Engineer: This site mixes greasy and charged side chains, so a nanobody has to cover the first kind without stranding the second away from water. The target is an archaeal cupin domain-containing protein.

Target sequence: MGFKAVPYTDVELENVTEEGAEGAKIRWLISKKDQATRFAMRYFEIAEGGHSPLHTHPWEHEVFVMKGKCKVVCDGEESVLTEGGVIFVPENTKHNFQNIGEGELHFICVVPMMD

Starting nanobody: EVQLQESGGGLVQAGGSLRLSCAASGSTLGLYMVGWYRQAPGKQREVVAVITRSGKAHYVDSVKGRFTISRDNAKNTVYLQMNSLKPEDTAVYYCNVYDDDGHMIIEWGKGTLVTVSS

Computed backbone of the complex, before any changes:
Amino acid sequence: MGFKAVPYTDVELENVTEEGAEGAKIRWLISKKDQATRFAMRYFEIAEGGHSPLHTHPWEHEVFVMKGKCKVVCDGEESVLTEGGVIFVPENTKHNFQNIGEGELHFICVVPMMD
Amino acid sequence: EVQLQESGGGLVQAGGSLRLSCAASGSTLGLYMVGWYRQAPGKQREVVAVITRSGKAHYVDSVKGRFTISRDNAKNTVYLQMNSLKPEDTAVYYCNVYDDDGHMIIEWGKGTLVTVSS
Repeated sequence: MGFKAVPYTDVELENVTEEGAEGAKIRWLISKKDQATRFAMRYFEIAEGGHSPLHTHPWEHEVFVMKGKCKVVCDGEESVLTEGGVIFVPENTKHNFQNIGEGELHFICVVPMMD
Repeated sequence: EVQLQESGGGLVQAGGSLRLSCAASGSTLGLYMVGWYRQAPGKQREVVAVITRSGKAHYVDSVKGRFTISRDNAKNTVYLQMNSLKPEDTAVYYCNVYDDDGHMIIEWGKGTLVTVSS
């Protein structure tokens, strides 16, 4: 697998099964399956009232809000972003992304490969 | 499916040491990035350390220099050596494995209690 150029809607939409997620789905836009070695690019779709897990981990997130209204919580600080919003979540911080709007929340999330 | 069991928890005085073990069955731990998390009473689980498939370790600042994560793939086990323990290290400790990409947790252990008294 080398060069990839497809509409994001061609990439399979999967349920997020990690404990603590609610109403969350993911498309692995660019990942290890594509032989990417440095970053994974994910597309999240979060249902109305849904959210990602409230958790910590030893990698950062780079986030771009595509659609909807996102409340991000990071180590007790809160911000609300809509389309065009950007979010940086440092490693080891306690965070989640919450859909506080009507309809779906969509965002792109880039994370580093850990090896 | 991989299943995880922690051991080695207990009561220890401040300044003491404990070694936690995370033993796997149903799959080979060498296929996974593995983490140690902890949960203090009334709090969410928080990462402590992670070891990648290649053996690269990552630590939160609060445990750097005191804790060491290691893996022994021949024994299908990951360890957390905890030195210079403090009362704030008191928690239930859980190990976990991540998915193939290394960013989604797919299995937790059952936990082992560590209590550090002053």

Analyst: Residues are numbered sequentially along each chain, not by an antibody scheme. Every structure and outcome here is computed, with no experiment behind it. Each step is compared with the current lead, initially the starting nanobody.

Engineer: Tell me whether Thr52 to Tyr in CDR2, with Met104 to Tyr in CDR3, tends to improve or spoil binding.

Analyst: The pair is predicted to spoil it badly. In the lead, Thr52 packs against target Met114 and Asp115 and hydrogen-bonds to the latter, while Met104 lies against target Val16, Trp28 and Phe44. The variant yields no reliable pose. Either ring may be too bulky, but their effects cannot be separated.

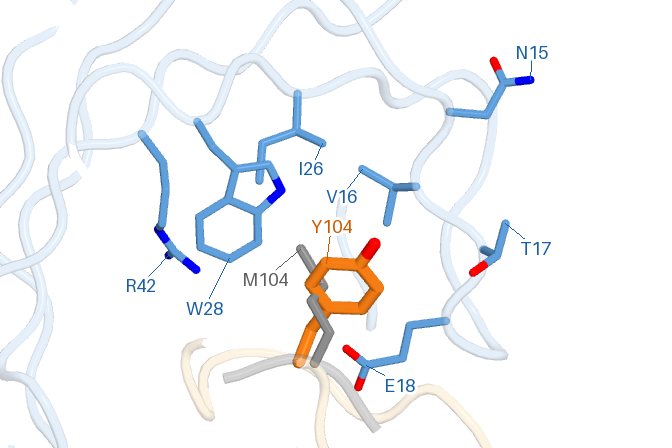
Met104 to Tyr near target Val16, Ile26 and Trp28, with the old side chain gray, the new one orange and target residues blue. Each close-up shows one of several predicted models, with close polar atoms joined by dashes; a bond that most other predictions lack is treated as absent in the text.

Engineer: Explain whether Thr52 to Tyr, with Asp101 to Glu in CDR3, gains or loses affinity.

Analyst: It loses a great deal of predicted affinity. Tyr52 keeps threonine's packing but not its hydrogen bond, and binder Ser54 also loses its bond to target Asp115. Glu101 still touches target Trp28 and adds hydrogen bonds to target Ser31 and the Lys32 backbone. Those gains evidently fall short, though neither mutation can be blamed alone.

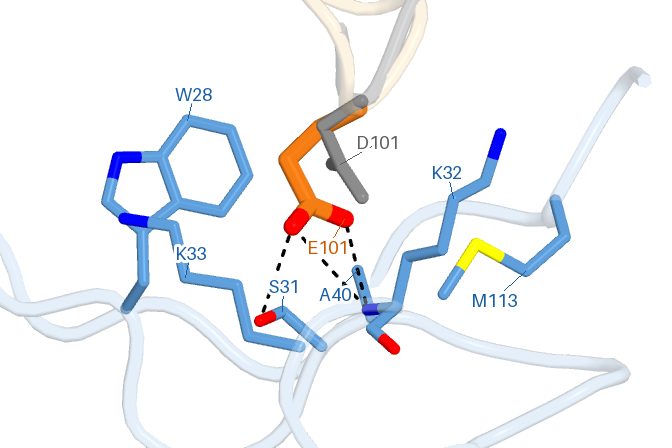
Asp101 to Glu beside target Trp28, Ser31 and Lys32.

Engineer: Does the nanobody bind better with Asp101 to Trp?

Analyst: No, far worse in the prediction. The small aspartate rests against target Trp28, whereas the tryptophan variant has no trustworthy placement. A large indole may not fit at this partly polar edge.

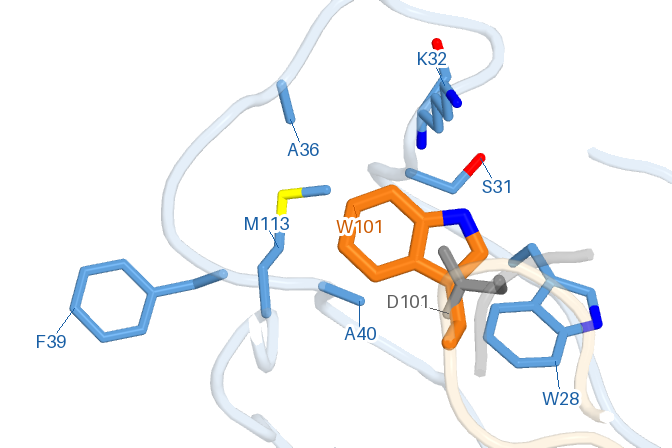
Asp101 to Trp near target Trp28, Ser31 and Lys32.

Engineer: Might Val50 to Phe with Lys56 to Asn, both in CDR2, bind more poorly?

Analyst: Yes, much poorer binding is expected. Phe50 extends valine's contact with target Pro58 to Met114, while Asn56 gives up lysine's faint touch on target Met114 and Asp115. Binder His58 leaves target Pro58, and binder Ile105 leaves target Glu18. The ring may crowd its neighbors, but the lost lysine could matter too.

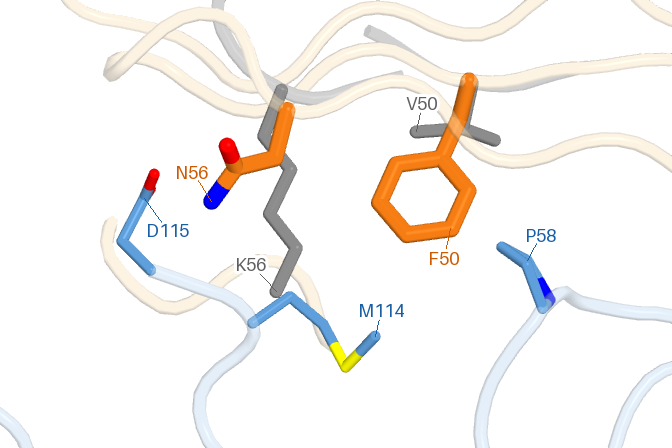
Val50 to Phe and Lys56 to Asn, with target Pro58, Met114 and Asp115.

Engineer: Is Met104 to Trp neutral for binding?

Analyst: No, it is predicted to be detrimental. Trp104 keeps target Val16 and Trp28 and trades Phe44 for Glu18 and Ile26. Next door, binder Ile105 loses its packing and backbone hydrogen bond with target Glu18. I infer that flexible methionine fits this hydrophobic patch better than a rigid ring, consistent with the earlier tyrosine pair.

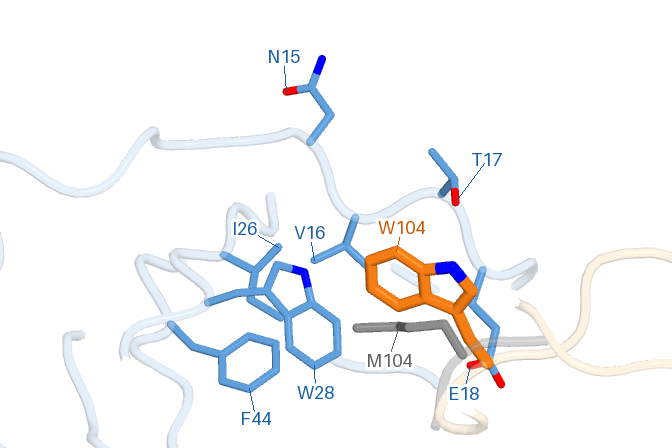
Met104 to Trp among target Val16, Glu18, Ile26, Trp28 and Phe44.

Engineer: Does Gly102 to Val, in CDR3, tend to help or harm binding?

Analyst: It harms predicted binding. Glycine only grazes target Trp59. Valine reaches target Trp28, but binder Asp101 loses that same contact and binder Met104 loses target Phe44. The loop may need glycine's backbone freedom to seat its neighbors.

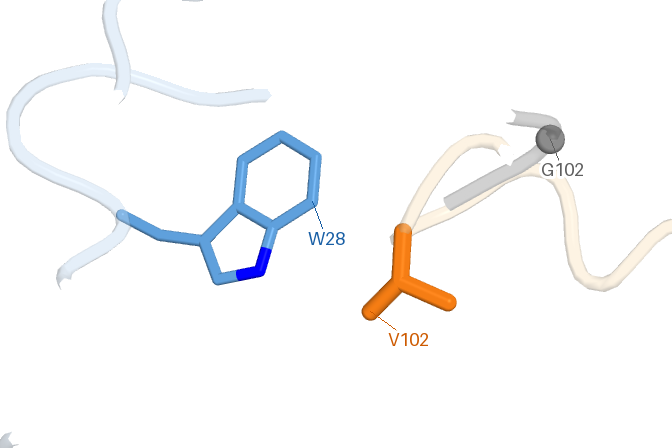
Gly102 to Val beside target Trp28, with the old binder overlaid on the new pose.

Engineer: Is affinity gained or lost with His58 to Ala, in CDR2?

Analyst: Much is lost, by prediction. Histidine spans target Pro58 and Met114, while alanine reaches only the proline. Framework residues Tyr37 and Val47 also lose their hydrogen bonds to target Thr56, so the ring may help hold the wider interface in register.

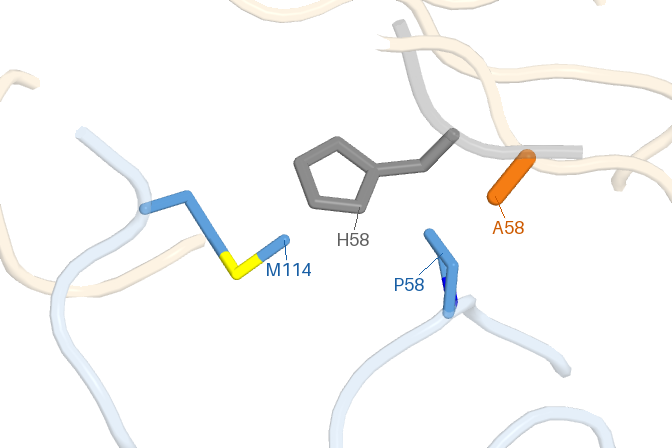
His58 to Ala beside target Pro58 and Met114.

Engineer: Is binding better with Thr52 to Ser?

Analyst: No, it is modelled as worse. Serine keeps the hydrogen bond and packing with target Asp115 but loses target Met114. Threonine's methyl group probably supplies useful nonpolar contact there.

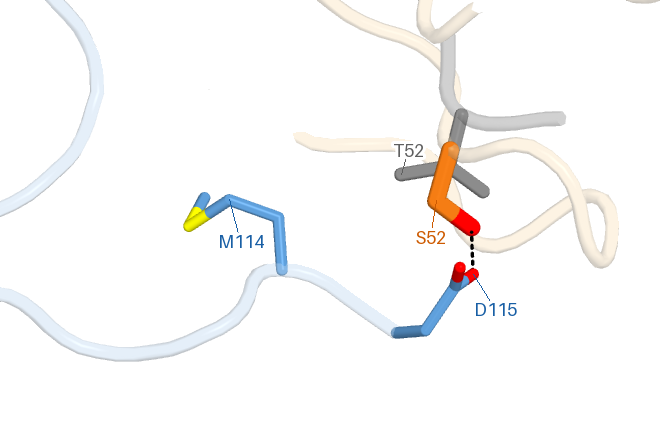
Thr52 to Ser beside target Met114 and Asp115.

Engineer: Would you expect poorer binding from Met33 to Val, in CDR1?

Analyst: Yes, far poorer binding is expected. Methionine lies against target Trp59 and Met114. The shorter valine reaches neither and merely brushes target Asp115. Binder Arg53 gains a salt bridge to that aspartate, which apparently cannot replace the hydrophobic contact.

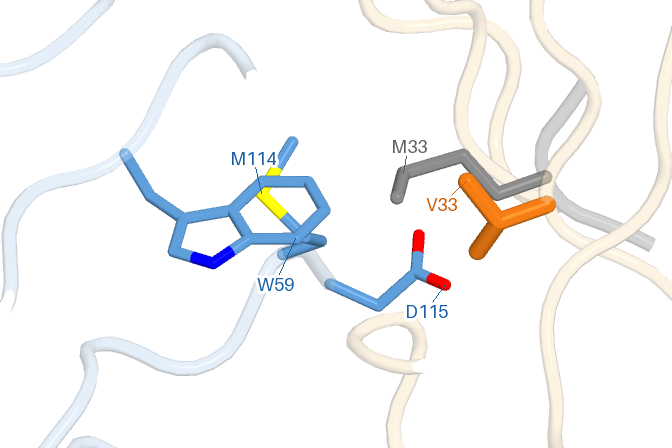
Met33 to Val with target Trp59, Met114 and Asp115.

Engineer: Is Tyr98 to Arg, in CDR3, a neutral mutation?

Analyst: No, the prediction is unfavorable. Both side chains pack against target Trp59, so the contacts alone do not explain it. An aromatic ring may match that indole better than a flexible, charged chain.

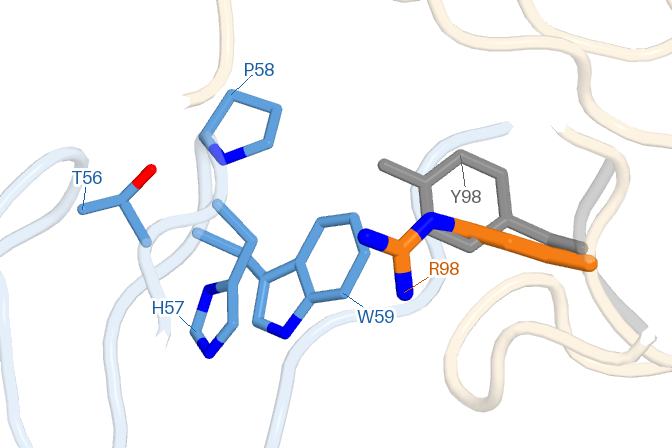
Tyr98 to Arg near target Pro58 and Trp59.

Engineer: Tell me whether Met33 to Pro improves or spoils binding.

Analyst: It spoils predicted binding severely. Proline retains target Met114 but loses Trp59, and it also constrains the backbone. Like valine, it seems too short to bridge the two target residues.

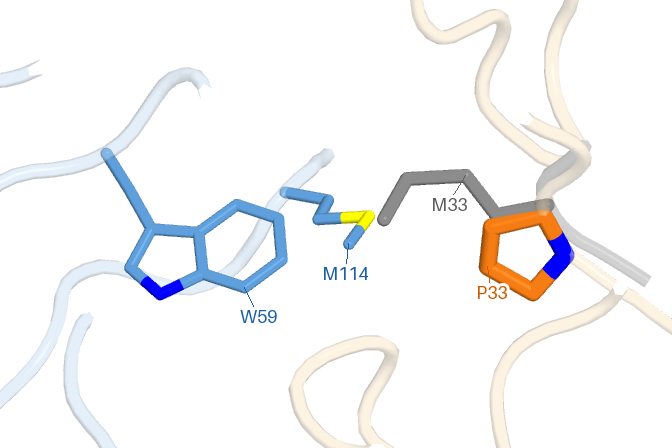
Met33 to Pro beside target Trp59 and Met114.

Engineer: Does Thr52 to Asp with His58 to Pro gain or lose affinity?

Analyst: Computed affinity falls sharply. No dependable pose emerges, so the new contacts are unknown. Aspartate would put negative charge where threonine bonds to target Asp115, and proline would remove the histidine ring that covers target Pro58 and Met114. Either could be responsible.

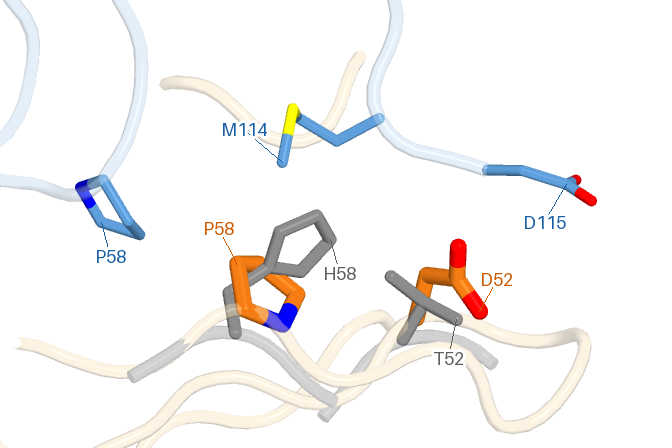
Thr52 to Asp and His58 to Pro, with target Pro58, Met114 and Asp115.

Engineer: Does the nanobody bind better with Thr52 to Pro?

Analyst: No, it is predicted to bind worse. Proline packs against target Met114 and Asp115 but has no hydroxyl for the hydrogen bond. Serine keeps the bond and loses packing, so this position appears to want both in a small side chain.

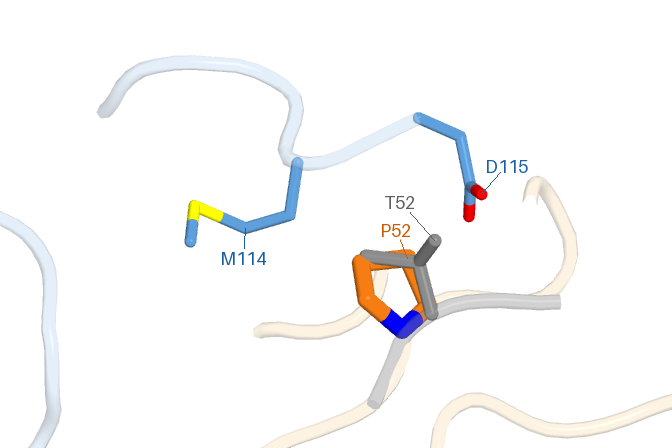
Thr52 to Pro beside target Met114 and Asp115.

Engineer: Might His58 to Tyr, with His103 to Phe in CDR3, bind more poorly?

Analyst: No, it is expected to bind better, and it becomes the current lead. Tyr58 keeps target Pro58 and Met114 and adds a hydrogen bond to the Met114 backbone. Phe103 gives up histidine's hydrogen bond to the target Pro112 backbone, but packs against that proline and Trp28 while retaining Trp59, Val111 and Met113. A nonpolar ring plausibly suits so hydrophobic a pocket, though neither mutation can take the credit alone.

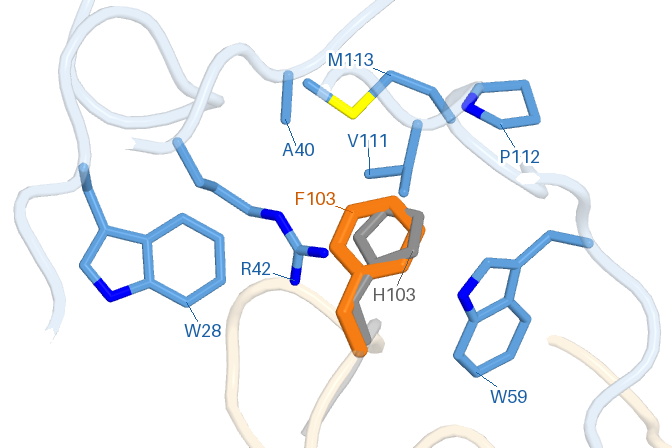
His103 to Phe among target Trp28, Trp59, Val111, Pro112 and Met113.

Engineer: Are Tyr98 to Asp and Asp101 to Leu, taken together, neutral?

Analyst: No, they are predicted to be highly detrimental. Asp98 loses tyrosine's contact with target Trp59 and finds no lasting replacement. Leu101 keeps target Trp28 and adds Lys32, but binder hydrogen bonds to target Thr56 and Glu18 disappear. Losing the ring may be costly, as the arginine variant suggests, but leucine could contribute.

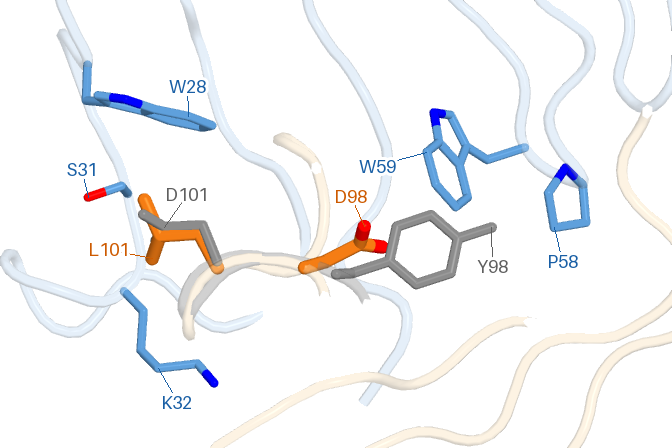
Asp101 to Leu and Tyr98 to Asp, with target Trp28, Lys32 and Trp59.

Engineer: Does Arg53 to Glu in CDR2, with Tyr58 to Glu, tend to improve or spoil binding?

Analyst: The pair spoils it greatly in the prediction. Arg53 sits near the like charge of target Lys32. Glu53 forms a salt bridge with that lysine but approaches negative target Asp115, trading one repulsion for another. Glu58 keeps target Met114 packing but loses the backbone hydrogen bond and target Pro58. Both mutations have plausible costs.

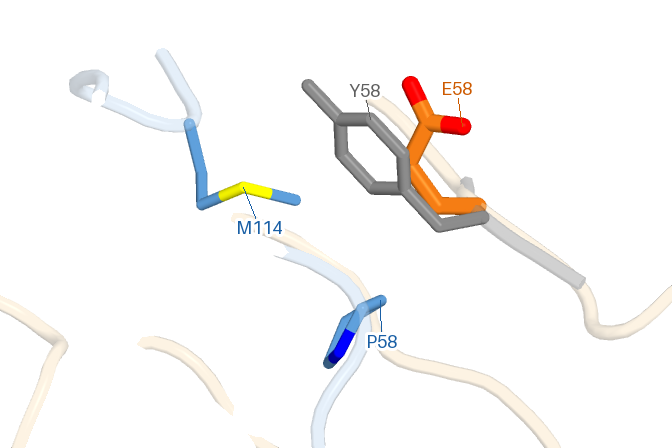
Tyr58 to Glu beside target Pro58 and Met114.

Engineer: Explain whether Arg53 to Trp gains or loses affinity.

Analyst: It gains predicted affinity and becomes the current lead. Tryptophan removes the positive charge near target Lys32 and packs against target Asp115. With opposite charges on either side, an uncharged residue probably avoids the repulsion that arginine and glutamate each meet.

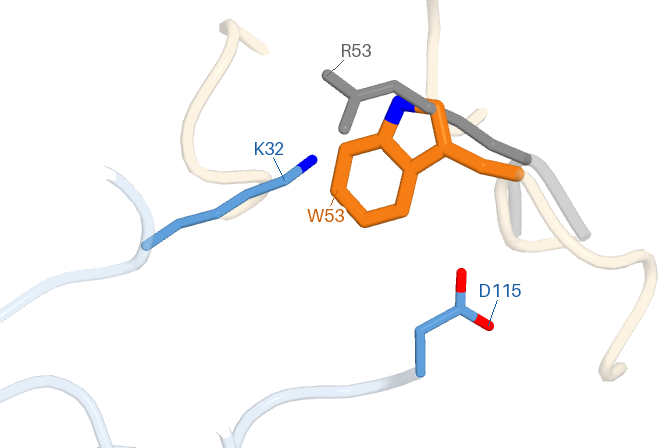
Arg53 to Trp with target Lys32 and Asp115.

Engineer: Which design is best overall?

Analyst: The one carrying Arg53 to Trp, His58 to Tyr and His103 to Phe. It is predicted to bind far better than the starting nanobody, with a confidently modelled interface.

Final sequence: EVQLQESGGGLVQAGGSLRLSCAASGSTLGLYMVGWYRQAPGKQREVVAVITWSGKAYYVDSVKGRFTISRDNAKNTVYLQMNSLKPEDTAVYYCNVYDDDGFMIIEWGKGTLVTVSS

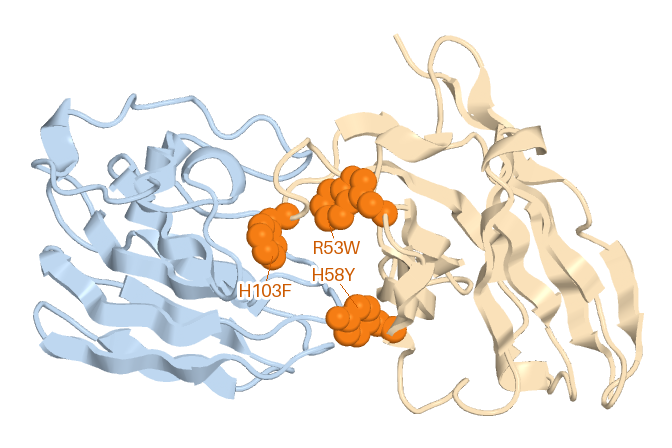
The final complex, with the target pale blue, the binder pale orange and side chains that differ from the start as orange spheres.

Engineer: What does this target want from a binder?

Analyst: The predictions favor hydrophobic coverage of target Trp28, Trp59 and Met114, bordered by hydrogen bonds. On the binder, that means a long nonpolar Met33, an aromatic Tyr98 and a flexible Met104. Tyr58 and Phe103 are favored as a pair, one combining packing with a backbone hydrogen bond and the other filling a nonpolar pocket.

Around target Asp115, they favor Thr52 for both its methyl and its hydroxyl, Ser54 for hydrogen bonding and an uncharged Trp53. Gly102 is best left alone, as is Asp101, which in the final model bonds to target Ser31 and forms a salt bridge with target Lys33. Binder Tyr37 and Val47 hold target Thr56 by hydrogen bonds, and the Ile105 backbone holds target Glu18.

The predictions argue against short side chains at binder positions 33 and 58, tryptophan at 101 or 104, and charge at 98 or probably 53. They also warn against counting on a new contact when it comes at the expense of those its neighbors already make.